How does a small protein take hold of a β-strand edge? The exposed backbone needs hydrogen-bond partners, the hydrophobic side chains beside it need cover, and the charged residues around the rim need water or an opposite charge. That was the problem posed by our target, a caspase family p20 domain-containing protein from Accipitrinae, and the candidate was an 81-residue minibinder.

Here is the target: MSQPRQSRALVIVNTDFCSSDGDVVFGTRRGAKREAEKLSNILSRLNYKVKLMHNKTAKEIEDLYQQECCCEHGEYFVSVISSHGKEGVIFGCDSEPVKLTWIFQILSSEKCLVLTKIPKIFFIQRSVNMPLQERSPGSTL

And here is the starting binder: MSVLESASATIIRVDDDGDVLFVIPIEIEILRADDADEIFVVIDIYGPDDLSDEVIDEVESIMERVLEAVKDDDPALLDFL

A model of the two together, with the target as the first chain:
């Protein structure tokens, strides 16, 4: 008789952002790390094995979800993503985009057998401000 | 991937004088991967850059309610908004 496996939760929070050349692109997200810590405590009280990650690049975020496909999972998988973003996208701390659909594809039954038929619950908190270099002074509408 | 159900809501909090303290748009989507018996539940929270304690408390409440509804296999998951 086997025991049910513990469910896993991946919590990623980005608070400070630079481009690859070190320029500041997005504003600091004050309070977001405190929020992520509180959410992680809730998930721990609900018996989730929580991995809390802070200030991760787009590639590191990608790798974290791929690593979950090498883990044993319980009845649910929960992920929290808290960062700057836009429609369909969250940004790494390096200000590079990660498409949400790409994350979901990594975790799909086709690519991630360990999560087959396991509900995947995402809490995505996005600060949606545009970077300053994308603003055009002549744009109107 | 296809959307099975969706709902949206906006949380608005005001002070004692009736002035708006914050506005949090929320979207909930239940998605199914093509040809699979798997479900994604996606809660989008569009928040400010700076997260006050009041905003954090609202997000905590949302997460607790969603996780309870999912564990209860509640068909009214989208109604908690």
């Amino acid at each position: 008789m086997s025991q049910p496996r513990q469910s896993r939760a991946l919590v990623i929070v980005n608070t400070d952002f630079c481009s690859s050349d070190g320029d500041v692109v997005f504003g600091t997200r004050r309070g977001a790390k405190r929020e992520a810590e509180k959410l992680s405590n809730i998930l721990s009280r609900l018996n989730y094995k929580v991995k809390l990650m802070h200030n991760k690049t787009a590639k590191e975020i990608e790798d974290l979800y791929q690593q979950e496909c090498c883990c044993e999972h319980g009845e649910y998988f929960v992920s929290v993503i808290s960062s700057h973003g836009k429609e369909g996208v969250i940004f790494g701390c390096d200000s590079e985009p990660v498409k949400l659909t790409w994350i979901f594809q990594i975790l799909s039954s086709e690519k991630c057998l360990v999560l087959t038929k396991i509900p995947k619950i995402f809490f995505i908190q996005r600060s949606v401000n545009m970077p300053l270099q994308e603003r055009s002074p002549g744009s109107t509408l | 991937m296809s959307v099975l159900e969706s709902a949206s809501a906006t949380i608005i909090r005001v002070d004692d004088d009736g002035d708006v303290l914050f506005v949090i748009p929320i979207e909930i989507e239940i998605l199914r991967a093509d040809d699979a018996d798997e479900i994604f539940v996606v809660i989008d929270i569009y928040g400010p850059d700076d997260l006050s304690d009041e905003v954090i408390d609202e997000v905590e409440s949302i997460m607790e309610r969603v996780l309870e509804a999912v564990k209860d296999d509640d068909p009214a998951l989208l109604d908690f908004l």

All the structures and binding effects you will meet were computed, and none was measured in a laboratory.

In the starting model, the binder's third strand paired with the target strand running from Lys120 to Arg126. The following binder loop reached the target's Arg30, and the binder's helix lay against the target helix bearing Glu35, Leu39 and Ile42. Each variant was built on the best design up to that point, which I will call the parent sequence, and compared with it.

## Variant 1: L51H

Against the parent sequence, L51H was predicted to tie on binding. The binder's loop residue Leu51 rested on the target's Gly31, Ala32 and Glu35, with a backbone hydrogen bond to Arg30. Histidine preserved all that, hydrogen-bonded to the target's Arg29 and Glu35, and reached Gln125. But the binder's Pro48 and Asp50 lost contacts, perhaps cancelling the gain. Leucine stayed.

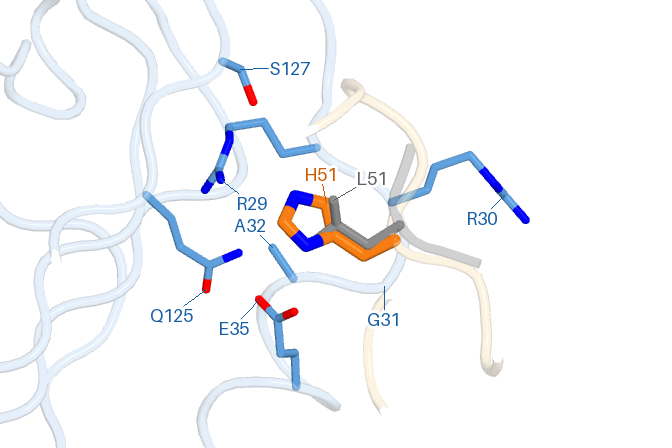
L51H near the target's Arg29, Arg30, Glu35 and Gln125, with the old side chain gray, the new one orange and target residues blue. Dashes in these pictures mark polar contacts in a single prediction; the text counts only contacts that most of the models share.

## Variant 2: I43L

With I43L, predicted binding weakened sharply. In the middle of the pairing strand, either residue lay against the target's Phe123 and made backbone hydrogen bonds to Phe122 and Ile124. The losses appeared farther along the binder, at Ile45, Pro48 and Asp50. Isoleucine's β-branched shape suits strands, so leucine may have supported this one less well, though the contacts hardly explain so large a drop. Isoleucine was retained.

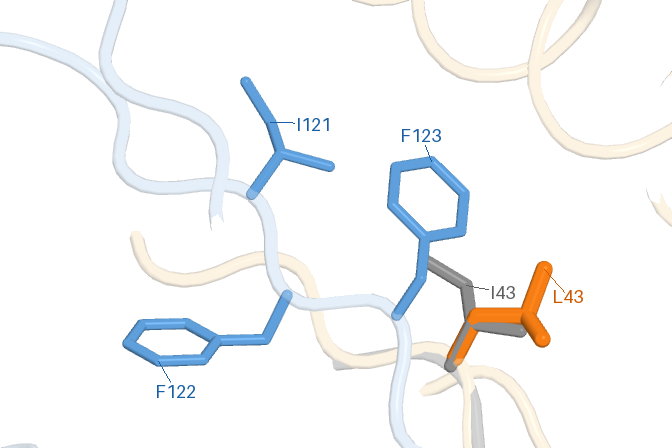
I43L beside the target's Ile121, Phe122 and Phe123.

## Variant 3: D49T and D53E

Consider D49T together with D53E. Predicted affinity was neither raised nor lowered. In the binder's loop, threonine traded Asp49's hydrogen bond to the target's Asn129 for contact with Arg29 and His84. In the binder's helix, the longer glutamate kept the salt bridge to the target's Arg34 and also reached Lys38. Their separate effects were unknown, and neither mutation was kept.

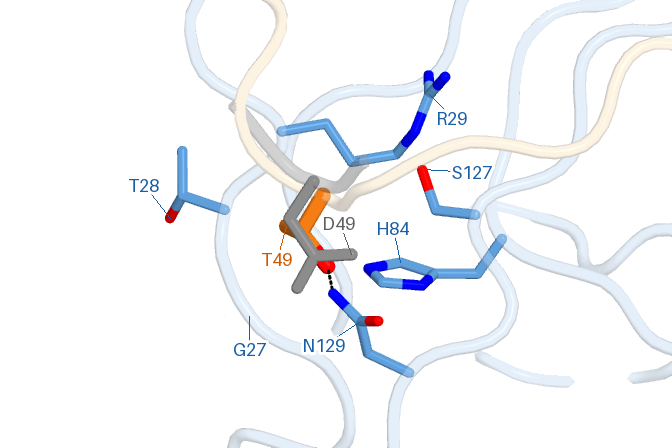
D49T among the target's Arg29, His84, Ser127 and Asn129.

## Variant 4: D49Y and K71L

The variant carrying D49Y and K71L showed a decrease in computed affinity. Tyrosine still hydrogen-bonded to the target's Asn129 and spread over His84 and Ser127, while leucine, like the lysine before it, touched the target's Tyr76. These contacts offered no explanation. Exchanging two charges for large, less soluble side chains may have been costly, but neither mutation could be blamed individually. Both were dropped.

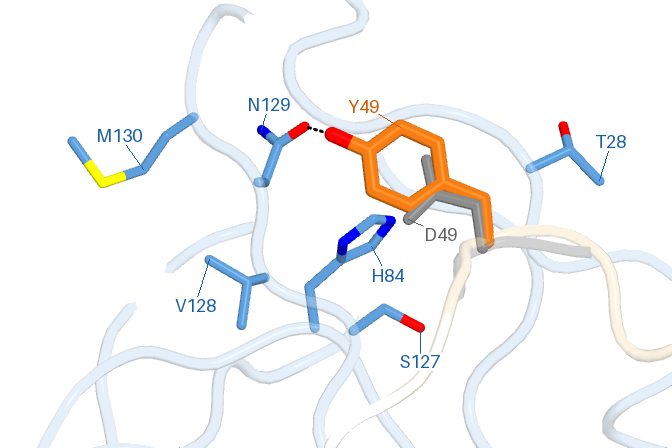
D49Y near the target's His84, Ser127 and Asn129.

## Variant 5: I39F

Adding I39F was expected to make binding no different. Ile39, early in the binder's pairing strand, met the target only through backbone hydrogen bonding to Lys120. Phenylalanine maintained this and leaned on the target's Pro119, and the binder's Asp37 gained a salt bridge to Lys117. The extra contact brought no evident reward, and the parent sequence stood.

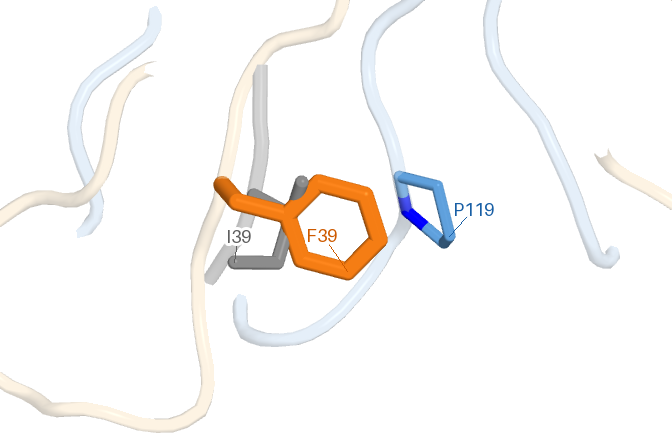
I39F next to the target's Pro119.

## Variant 6: I39Q

And I39Q? Predicted binding moved in neither direction. Glutamine kept the backbone pairing with the target's Lys120 and made no side-chain contact. With aliphatic, aromatic and polar residues all tolerated, this position seemed to contribute mainly its backbone. Isoleucine remained.

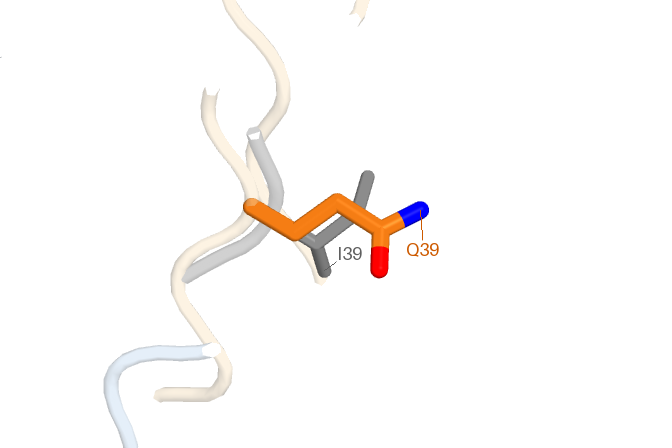
I39Q, with no target residue close enough to be drawn.

## Variant 7: G47S

Against the parent sequence, G47S was a predicted win on binding. Gly47, at the end of the binder's strand, had offered only backbone pairing with the target's Arg126. Serine added contact and a hydrogen bond with Gln125 and extended the pairing to Val128, although the binder's Pro48 lost its bond to Ser127. A small hydroxyl plausibly suited the glutamine's amide, and replacing flexible glycine may also have steadied the strand. G47S was carried forward.

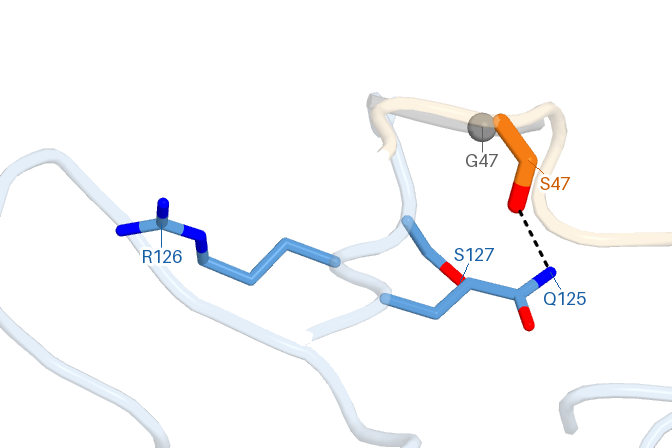
G47S beside the target's Gln125, Arg126 and Ser127.

## Variant 8: I43K and D49L

With I43K and D49L, modelled binding fell steeply. The binder adopted a different pose, in which neither new residue kept a steady contact. Gone were Ile43's strand pairing and its contact with the target's Phe123, along with Asp49's contact with Asn129. I suspect the lysine, a charge in a hydrophobic setting where even leucine had fared badly, but this pair could not establish that. Both were discarded.

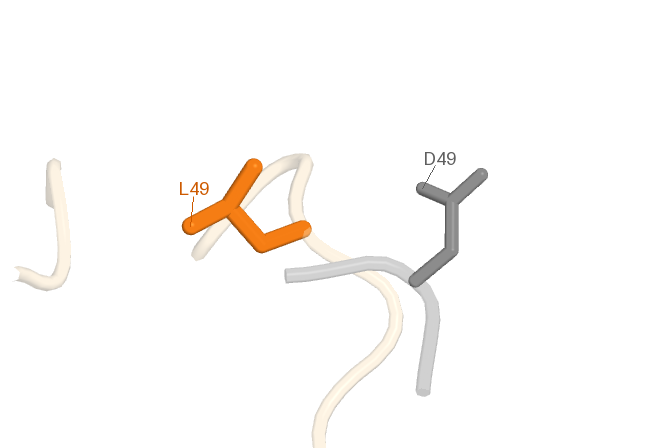
D49L, with the old binder laid onto the new pose and no target residue near enough to draw.

## Variant 9: F40W

Now take F40W. The binder's predicted affinity was raised. Phe40, on the pairing strand, sat against the target's Phe104, Leu107, Lys120 and Phe122, and tryptophan met the same residues. Its larger ring probably covered this mostly hydrophobic patch more fully. Nearby, the binder's Glu38 shifted toward the target's Lys117 and Lys120, and the binder's Leu31 lost touch with Phe104. F40W joined G47S in the parent sequence.

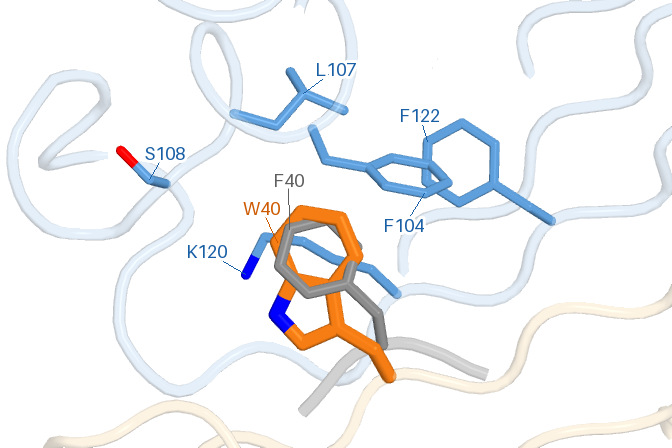
F40W against the target's Phe104, Leu107, Lys120 and Phe122.

## Variant 10: E38A and I56V

In the variant with E38A and I56V, computed affinity was maintained. Alanine gave up the binder strand's salt bridge to the target's Lys120, but formed a backbone hydrogen bond with Thr116 and settled against Lys117, Ile118 and Pro119. In the binder's helix, valine touched the target's Glu35 as isoleucine had. The salt bridge therefore looked replaceable, at least in this combination. Neither mutation was adopted.

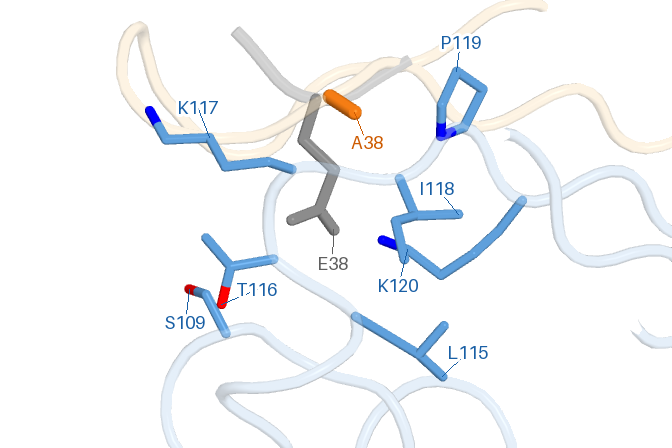
E38A near the target's Thr116, Lys117, Ile118, Pro119 and Lys120.

## Variant 11: I45K

Adding I45K was expected to make binding much weaker. The binder's Ile45 paired with the target's Ile124 and Arg126 and lay against Gln125. Lysine kept these contacts, and even added a salt bridge to the target's Glu35 and a hydrogen bond to Gln125. However, the binder's Ser47 lost its hold on Gln125, and its Val59 left Glu35. Lysine apparently competed for its neighbours' partners, and stripping water from its charge may have cost more than the bridge repaid. Isoleucine stayed.

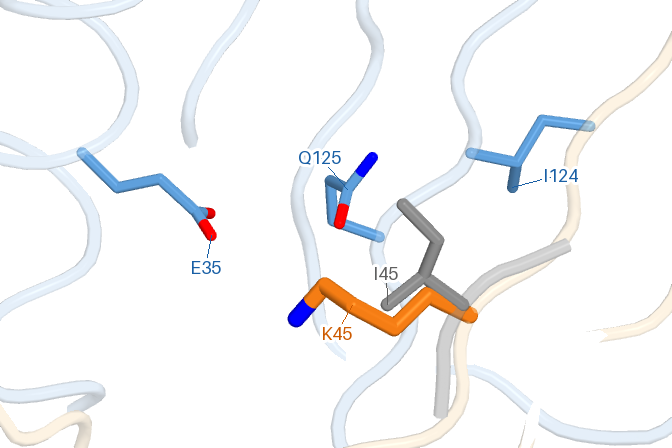
I45K with the target's Glu35, Ile124 and Gln125.

## Variant 12: K71R

Next came K71R, with no predicted movement in binding. Lys71, at the far end of the binder's helix, only grazed the target's Tyr76, and arginine brushed Tyr76 and Leu46 just as lightly. Exchanging one positive side chain for another at the rim seemed to matter little, and lysine was kept.

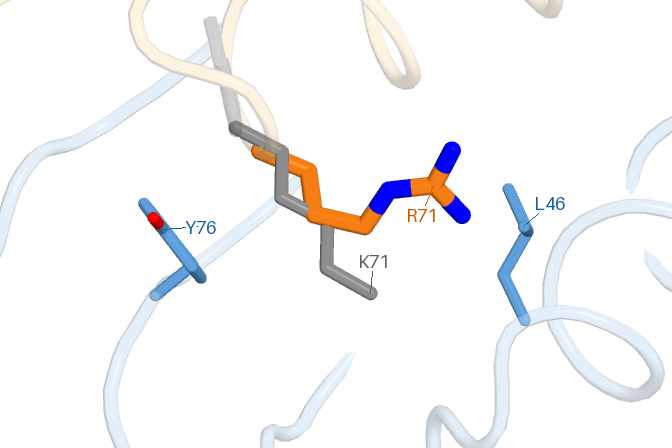
K71R near the target's Leu46 and Tyr76.

## Variant 13: W40Y

Against the parent sequence, W40Y likely tied on binding, according to the prediction. Tyrosine still covered the target's Phe104, Lys120 and Phe122 but no longer reached Leu107, and the binder's Val42 slipped off Phe104. So ring size could not be the whole story here. Tyrosine and tryptophan both have a polar group on the ring, which might suit a patch bordered by lysine, though no hydrogen bond appeared. Tryptophan remained.

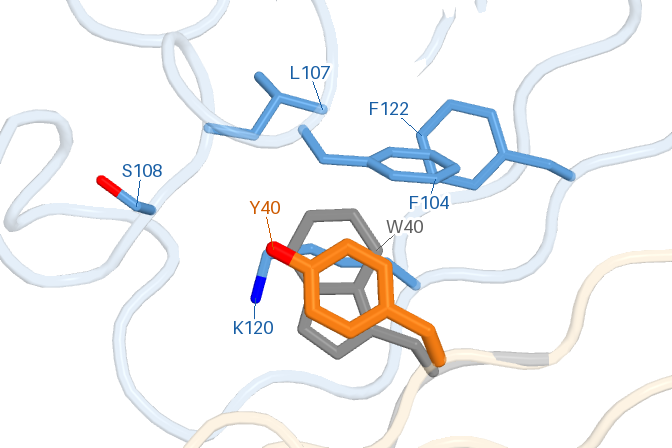
W40Y beside the target's Phe104, Leu107, Lys120 and Phe122.

## Variant 14: V14Y and A36S

With V14Y and A36S, predicted binding improved. Position 14, in the binder's first strand, had no steady target contact before or after. In the loop leading into the pairing strand, Ser36 lightly touched the target's Ser109, Thr116 and Lys117, where alanine had made no lasting contact. The binder's Glu38 also gained contact with the target's Ile118 and Pro119. This end of the strand may have seated better, but the credit could not be divided. Both mutations were carried forward.

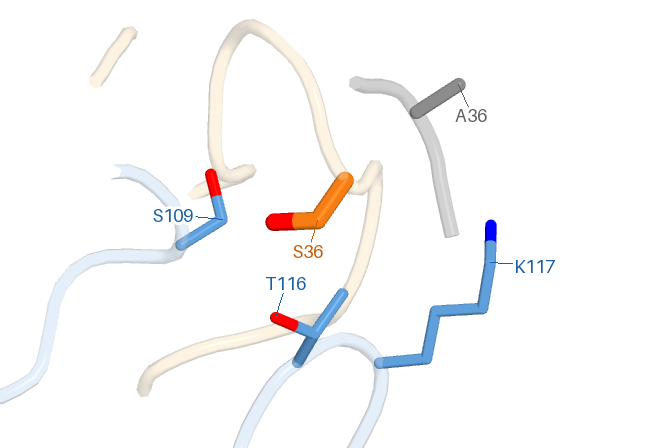
A36S near the target's Ser109, Thr116 and Lys117, with the old binder laid onto the new pose.

## Variant 15: V66T

Consider V66T, which left modelled affinity about where it was. Val66, in the binder's helix, rested on the target's Phe123, and so did threonine. The two are nearly the same shape, which apparently mattered more than the added hydroxyl. Valine stayed.

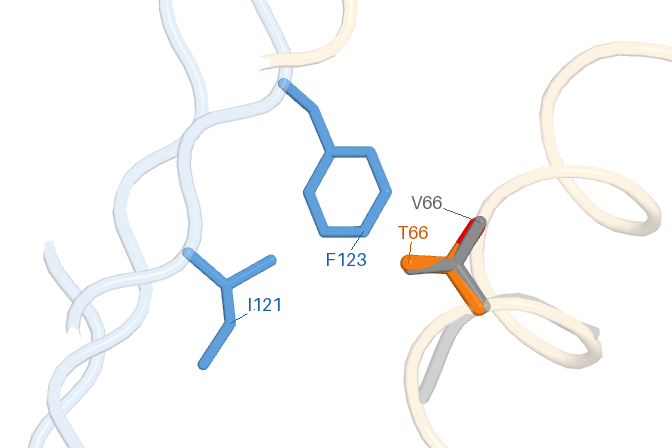
V66T next to the target's Ile121 and Phe123.

## Variant 16: I45M

The I45M variant's predicted affinity was maintained. Methionine reproduced isoleucine's backbone pairing with the target's Ile124 and Arg126 and its contact with Gln125. Since methionine is long and unbranched like lysine, the earlier penalty probably came from charge rather than shape. The parent sequence was unchanged.

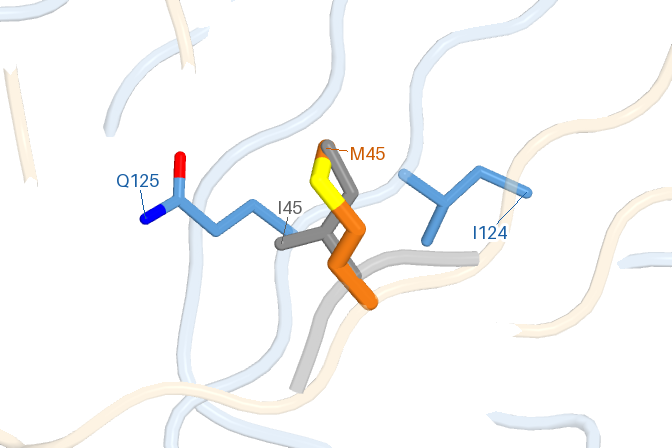
I45M beside the target's Ile124 and Gln125.

## Variant 17: A33D and L51H

Adding A33D and L51H was expected to leave binding much the same. In the binder's second strand, aspartate hydrogen-bonded to the target's Ser109, where alanine had had no steady partner. Histidine again kept leucine's contacts, bonded to the target's Arg29 and Glu35, and touched Gln125, while the binder's Glu38 lost contact with Pro119. The new polar bonds may merely have replaced bonds to water. Neither mutation was kept.

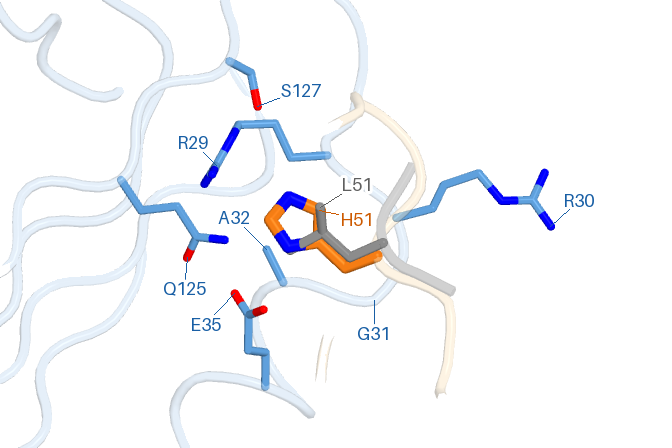
L51H near the target's Arg29, Arg30, Glu35 and Gln125.

## What this target asks of a binder

The best design was variant 14, carrying V14Y, A36S, F40W and G47S. It was predicted to bind far better than the starting design, with a confidently modelled interface.

Here is its sequence: MSVLESASATIIRYDDDGDVLFVIPIEIEILRADDSDEIWVVIDIYSPDDLSDEVIDEVESIMERVLEAVKDDDPALLDFL

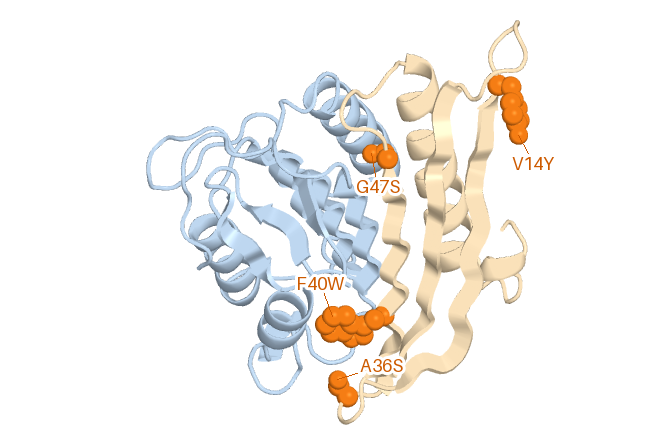
The final complex, with the target pale blue, the binder pale orange and the side chains that differ from the start shown as orange spheres.

So what did the predictions favor? The foundation was a binder strand, positions 39 to 47, paired with the target from Lys120 to Arg126. Along it, they favored tryptophan or tyrosine at 40 over the target's Phe104 and Phe122, isoleucine at 43 against Phe123, an uncharged hydrophobic residue at 45, and serine at 47 facing Gln125. Binder position 39 accepted quite different side chains.

Beside that strand, the binder's Met63, Val66, Leu67 and Val70 covered the hydrophobic surface around the target's Leu39, Leu46, Ile121 and Phe123. The binder's Asp44, Asp50, Asp53 and Glu64 met target arginines at the rim. Most of these were never varied, so their importance was inferred from the structure alone.

The predictions argued against leucine at binder position 43 and lysine at 45, and against the pairs I43K with D49L and D49Y with K71L. Extra hydrogen bonds and salt bridges often brought no gain. They favored preserving the strand's fit, keeping charge away from its hydrophobic contacts, and adding polar groups where these left their neighbours their partners.